Engineer: The target is ribosome hibernation promoting factor from Myxococcia: MQVVVTFRHMPKSGALKRYAEEKVAHAISKYFKGGEIEAHVVLWVERFWHIADFTITFKGMTAKVEERSEDMYSSIDLAMDKLERQLRRYKEKIRDHKSAPARDVAPMPTTE

The starting nanobody, numbered sequentially along its chain, is: QVQLQESGGGLVQAGGSLRLSCAASGRTFDIIRMGWYRQAPGKERELVATINPEGSTYYADSVRGRFTIARDNAKNTVYLQMNSLNPEDTAVYYCNALVYNPDRDYVEDYWGQGTQVTVSS

Analyst: All structures and outcomes here are computed predictions, and none is confirmed by experiment.

Engineer: What do R33K, L98D and D109E do to the nanobody?

Analyst: Predicted affinity falls sharply, and the mutant has no reliable pose. In the parent, R33 in CDR1 hydrogen-bonds to target S74 and forms a salt bridge with target D77. In CDR3, L98 rests against target Y19 and Y73, while D109 pairs with target K23. Burying aspartate against aromatic rings is probably costly, but any of the three mutations could contribute.

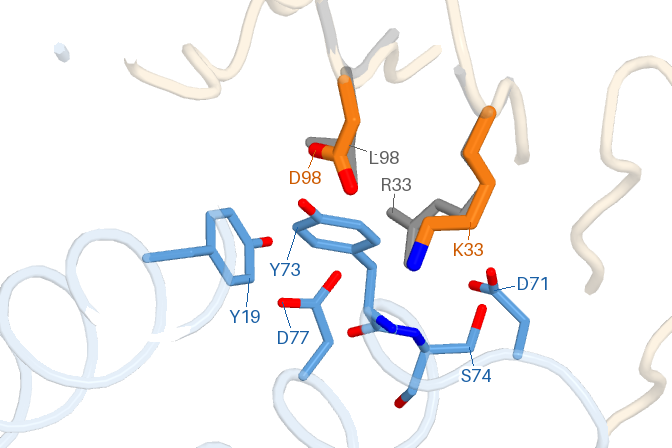
R33K and L98D near target Y19, Y73, S74 and D77, with old side chains gray, new ones orange and target residues blue. These views use one predicted model apiece and draw its polar contacts as dashes; a bond that most other predictions lack is treated as absent in the text.

Engineer: How about T50V with V107A?

Analyst: Expected affinity drops steeply. The parent's T50 in CDR2 hydrogen-bonds to target S74, and V107 in CDR3 nestles against target Y19 and Y73. Valine lacks threonine's hydroxyl and alanine covers less of the rings, so either loss may explain why no dependable pose emerges.

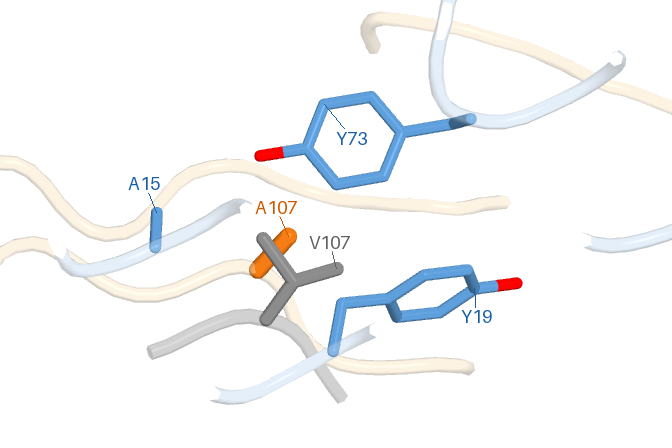
V107A beside target A15, Y19 and Y73.

Engineer: And R33G with Y106F?

Analyst: That brings a large fall in predicted affinity, with no clear placement. Glycine has no side chain to reach target S74 and D77. The parent's Y106 in CDR3 only grazes target A15 and R18, making the lost arginine the likelier cause.

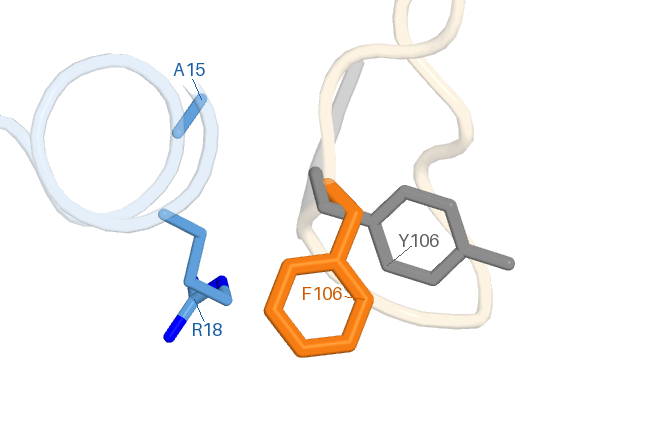
Y106F with target A15 and R18.

Engineer: What happens with S56G, Y58F and D109H?

Analyst: Predicted affinity rises, and this mutant becomes the parent. In CDR2, position 56 still just brushes target E70, but F58 lies against target S69, S74 and L78, where tyrosine meets only L78. H109 trades the salt bridge for hydrogen bonds to target Y19 and K23.

Elsewhere, binder N52 gains a hydrogen bond and packing with target D71, binder T57 bonds backbone to backbone with target E70, and framework L47 leaves target L78. CDR2 seems to settle closer, though no single mutation can take the credit.

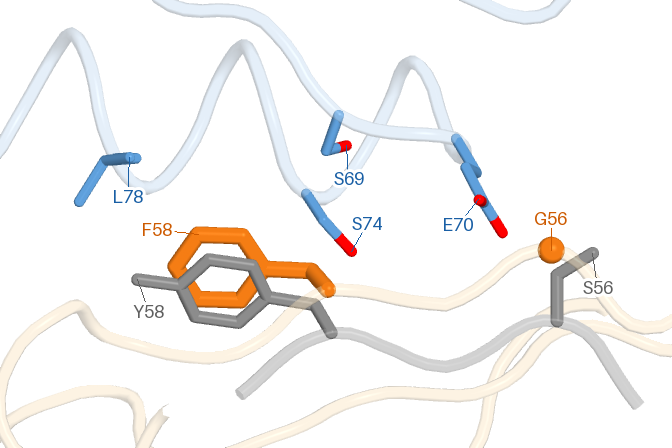
Y58F and S56G near target S69, E70, S74 and L78.

Engineer: What about R33K with G55S?

Analyst: Modelled affinity falls far below the parent's, and the pose is uncertain. Lysine keeps the charge but lacks arginine's broad guanidinium group, which may be needed to engage target S74 and D77 together. Binder G55 skims target E70, so serine could also disturb CDR2.

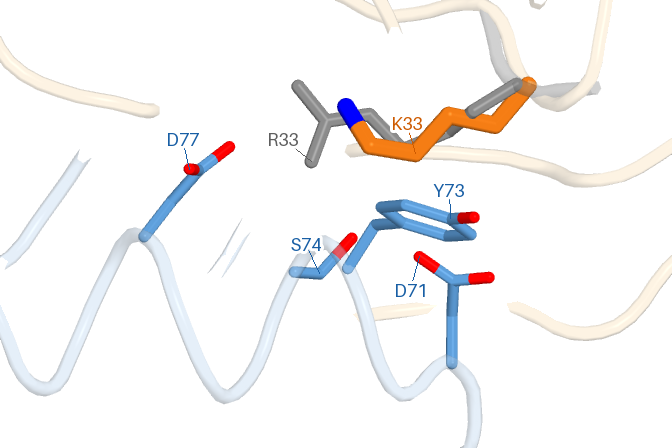
R33K among target D71, Y73, S74 and D77.

Engineer: How do R33F, T50H and D105Q fare?

Analyst: Predicted affinity plunges, leaving no trustworthy pose. Rings replace both binder side chains that hydrogen-bond to target S74, plausibly crowding that polar spot. In CDR3, glutamine also removes the charge behind D105's salt bridge to target R18.

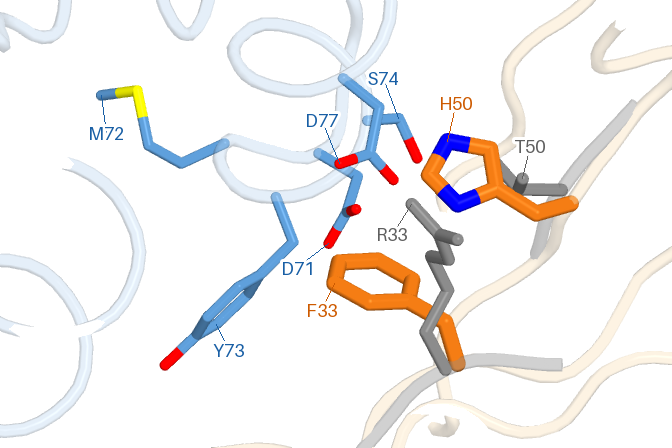
R33F and T50H beside target D71, Y73, S74 and D77.

Engineer: And R33M with F58Y?

Analyst: The fall in expected affinity is large, and the docking is unresolved. Methionine is long but cannot replace arginine's salt bridge to target D77. Tyrosine adds a hydroxyl near target S69, S74 and L78, but the starting design accommodates it, so R33M is the stronger suspect.

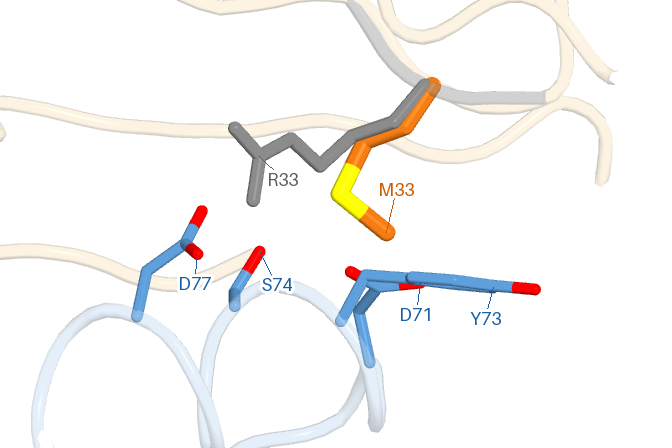
R33M with target D71, Y73, S74 and D77.

Engineer: What comes of Y100L and R104T, both in CDR3?

Analyst: They raise predicted affinity, and both carry forward. L100 touches target A15 more lightly than tyrosine does. T104 makes a backbone hydrogen bond with target R18, where arginine has no lasting contact. Binder D105 loses its own backbone bond to that residue, while binder Y106 now hydrogen-bonds to it and leans on target R18 and E22. Removing a positive charge near a target arginine may help, but the two mutations aren't separated.

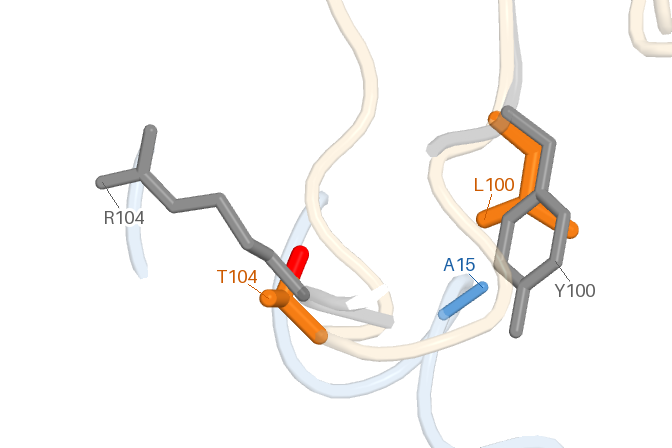
Y100L and R104T, drawn with target A15.

Engineer: What about T50L and T57N in CDR2?

Analyst: Computed affinity falls heavily, with no settled pose. Leucine cannot hydrogen-bond to target S74. The parent's T57 holds target E70 through backbone and side-chain hydrogen bonds, a geometry asparagine may not preserve.

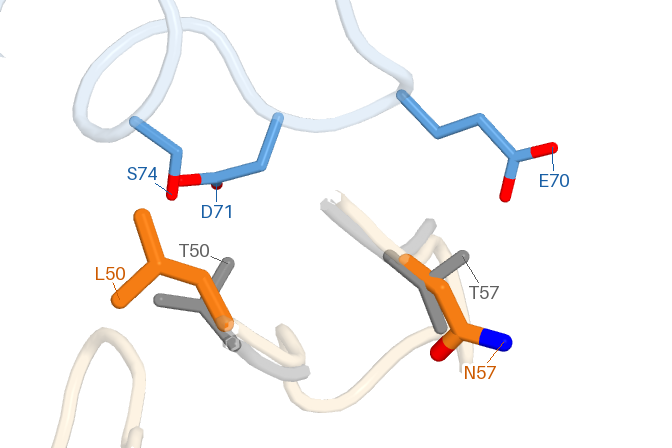
T57N and T50L near target E70, D71 and S74.

Engineer: And F58V with D105G?

Analyst: Predicted affinity holds about level, so the parent stays. V58 keeps target S69 and S74 but swaps L78 for D71. G105 gives up aspartate's packing on target G14 and A15 and takes over T104's backbone bond to target R18. Binder Y37 and H109 gain hydrogen bonds to target D77 and K23 respectively, while binder T57 loses bonds to target E70 and framework E44 nears the like-charged target E84. These shifts may cancel.

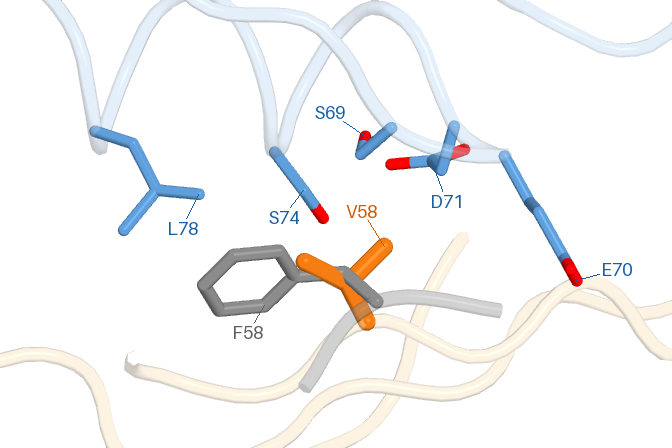
F58V among target S69, D71, S74 and L78.

Engineer: How do G56S, F58Y and T104R turn out?

Analyst: Expected affinity drops a long way, and the pose becomes unreliable. In the parent, G56 skims target E70 and D71, F58 covers target S69, S74 and L78, and T104 bonds to target R18. Yet all three mutations restore starting residues, so contacts alone don't explain so large a fall.

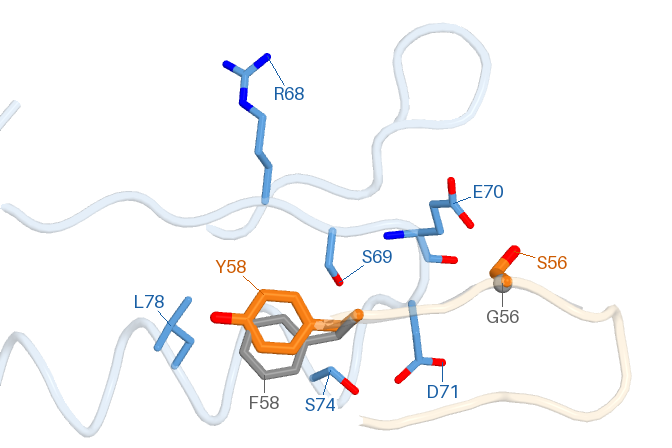
F58Y and G56S beside target S69, E70, D71, S74 and L78.

Engineer: What if F58Y comes with Y106S?

Analyst: Predicted affinity is essentially unchanged, and neither mutation is kept. Y58 still meets target S69 and L78, though not S74. S106 loses tyrosine's hold on target R18 and E22, merely brushing R18. Those contacts appear dispensable here.

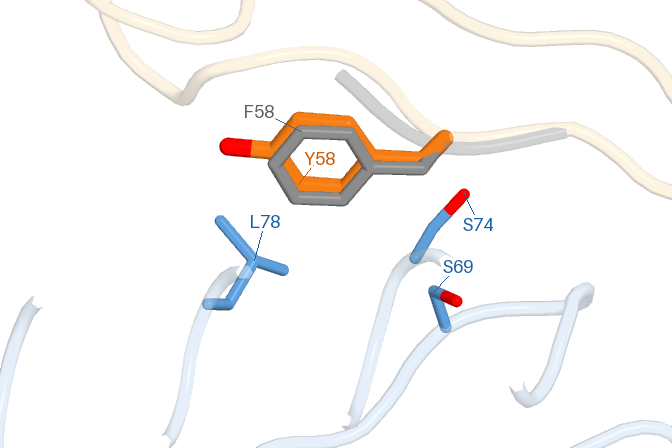
F58Y with target S69, S74 and L78.

Engineer: And R33Y with Y106M?

Analyst: Modelled affinity falls sharply, without a credible pose. The parent's R33 lies against target D71 while bonding to S74 and D77, and tyrosine cannot supply its charge. Since the previous mutant tolerates losing the ring at 106, R33Y probably matters more.

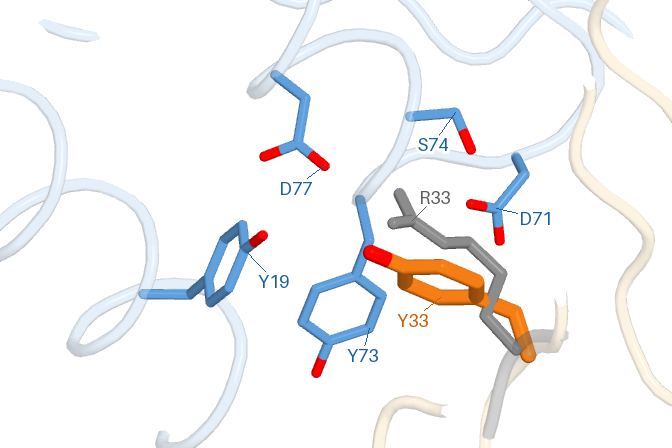
R33Y near target D71, Y73, S74 and D77.

Engineer: What do I32P and G56K do?

Analyst: They lower predicted affinity greatly and leave the placement in doubt. I32 in CDR1 presses on target Y73, and proline could both weaken that contact and bend the backbone beside binder R33. Lysine at 56 might suit the acidic target E70 and D71, but it sacrifices glycine's flexibility.

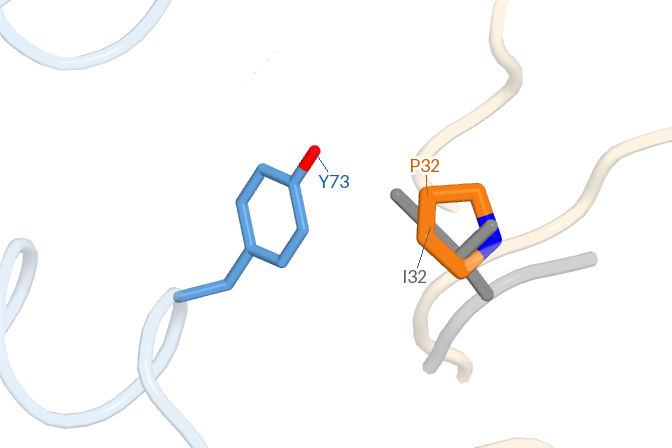
I32P beside target Y73.

Engineer: How about R33N with F58W?

Analyst: Expected affinity tumbles, and no firm pose appears. Asparagine is neutral and probably too short to span target S74 and D77. Tryptophan may also be too bulky for phenylalanine's place against target S69, S74 and L78.

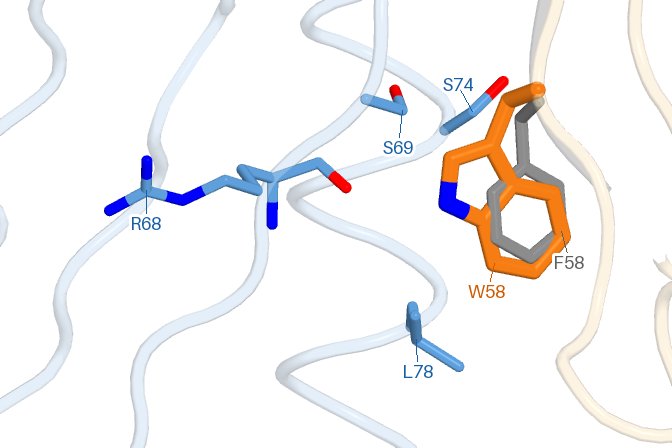
F58W among target R68, S69, S74 and L78.

Engineer: And Y106S with E108R?

Analyst: Predicted affinity scarcely moves, so the parent remains. S106 again gives up the ring's contacts with target R18 and E22. Binder E108 has no stable partner, and its replacement puts a positive charge near target R18 with no evident net cost. This stretch of CDR3 seems forgiving.

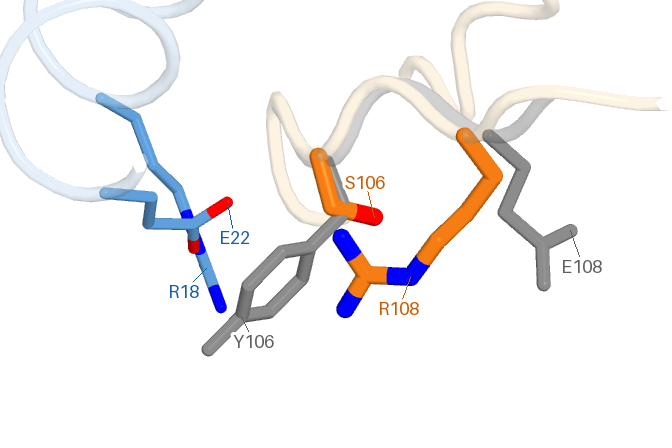
Y106S and E108R with target R18 and E22.

Engineer: What happens with L98I and L100M?

Analyst: There is a steep fall in computed affinity, and the pose is undetermined. The parent's L98 sits against target Y73, while L100 hardly reaches target A15. Both replacements stay hydrophobic, so shape may be the issue: isoleucine branches nearer the backbone and could fit the ring poorly. Methionine may contribute too.

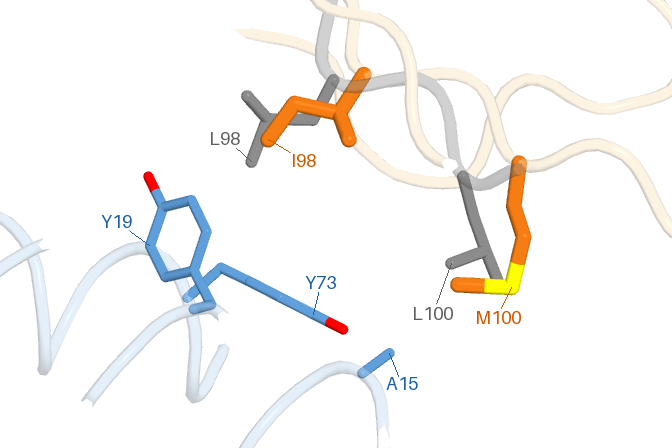
L98I and L100M near target A15, Y19 and Y73.

Engineer: What about F29S with P102R?

Analyst: Predicted affinity rises, making this the new parent. Neither position 29 in CDR1 nor 102 in CDR3 touches the target consistently, before or after, so the contacts don't explain the gain.

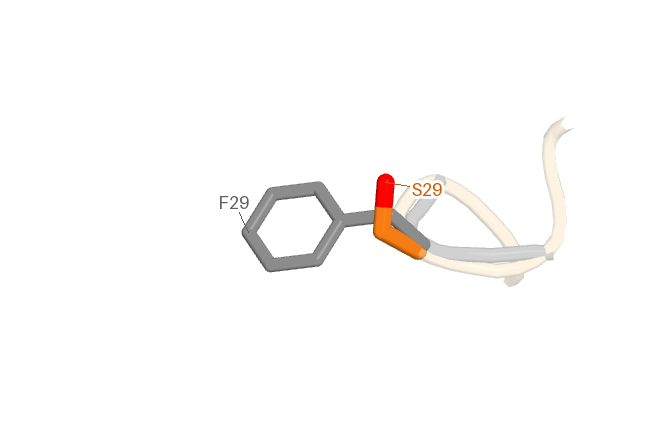
F29S, with no target residue close enough to be drawn.

Engineer: And T50Q with G56N?

Analyst: Modelled affinity falls drastically, with no convincing pose. Glutamine is polar but perhaps too long to reproduce threonine's hydrogen bond to target S74. Asparagine also adds bulk where binder G56 passes target E70.

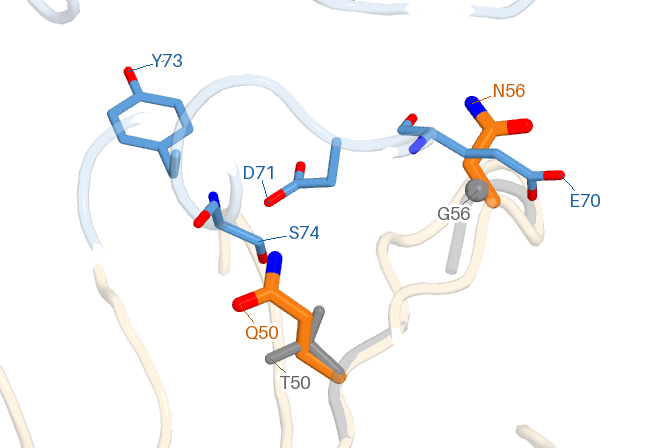
T50Q and G56N beside target E70, D71, Y73 and S74.

Engineer: Which design is best overall?

Analyst: The one carrying F29S, S56G, Y58F, Y100L, P102R, R104T and D109H. Its predicted affinity is far above the starting design's, and its interface is modelled with confidence: QVQLQESGGGLVQAGGSLRLSCAASGRTSDIIRMGWYRQAPGKERELVATINPEGGTFYADSVRGRFTIARDNAKNTVYLQMNSLNPEDTAVYYCNALVLNRDTDYVEHYWGQGTQVTVSS

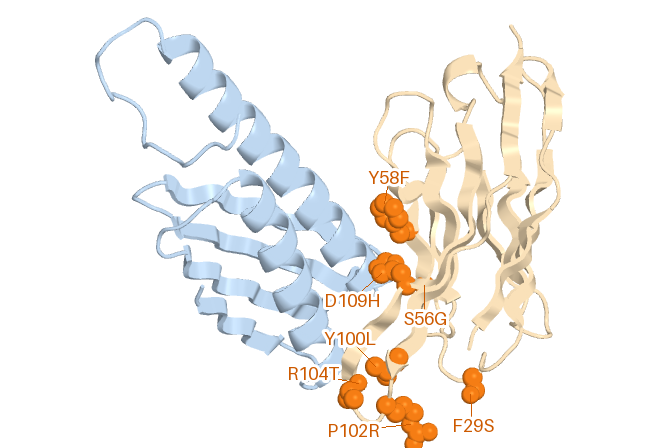
The final complex, with the target pale blue, the binder pale orange and side chains that differ from the start as orange spheres.

Engineer: So what does this target want from a binder?

Analyst: The predictions favor a precise polar centre, with arginine at binder position 33 for target S74 and D77, and threonine at 50 for target S74. Beside it, they favor hydrophobic binder I32, L98 and V107 around target Y73, with V107 also covering target Y19. Binder N52 and T57 supply hydrogen bonds to target D71 and E70.

Position 58 in the best design has phenylalanine, though valine and tyrosine can be tolerated. Near target R18, the predictions favor binder T104 together with L100, and leave latitude at 105, 106 and 108. They argue against replacing R33 or T50, disturbing the residues around target Y73, or enlarging G56, although each warning rests on mutants that also carry other changes.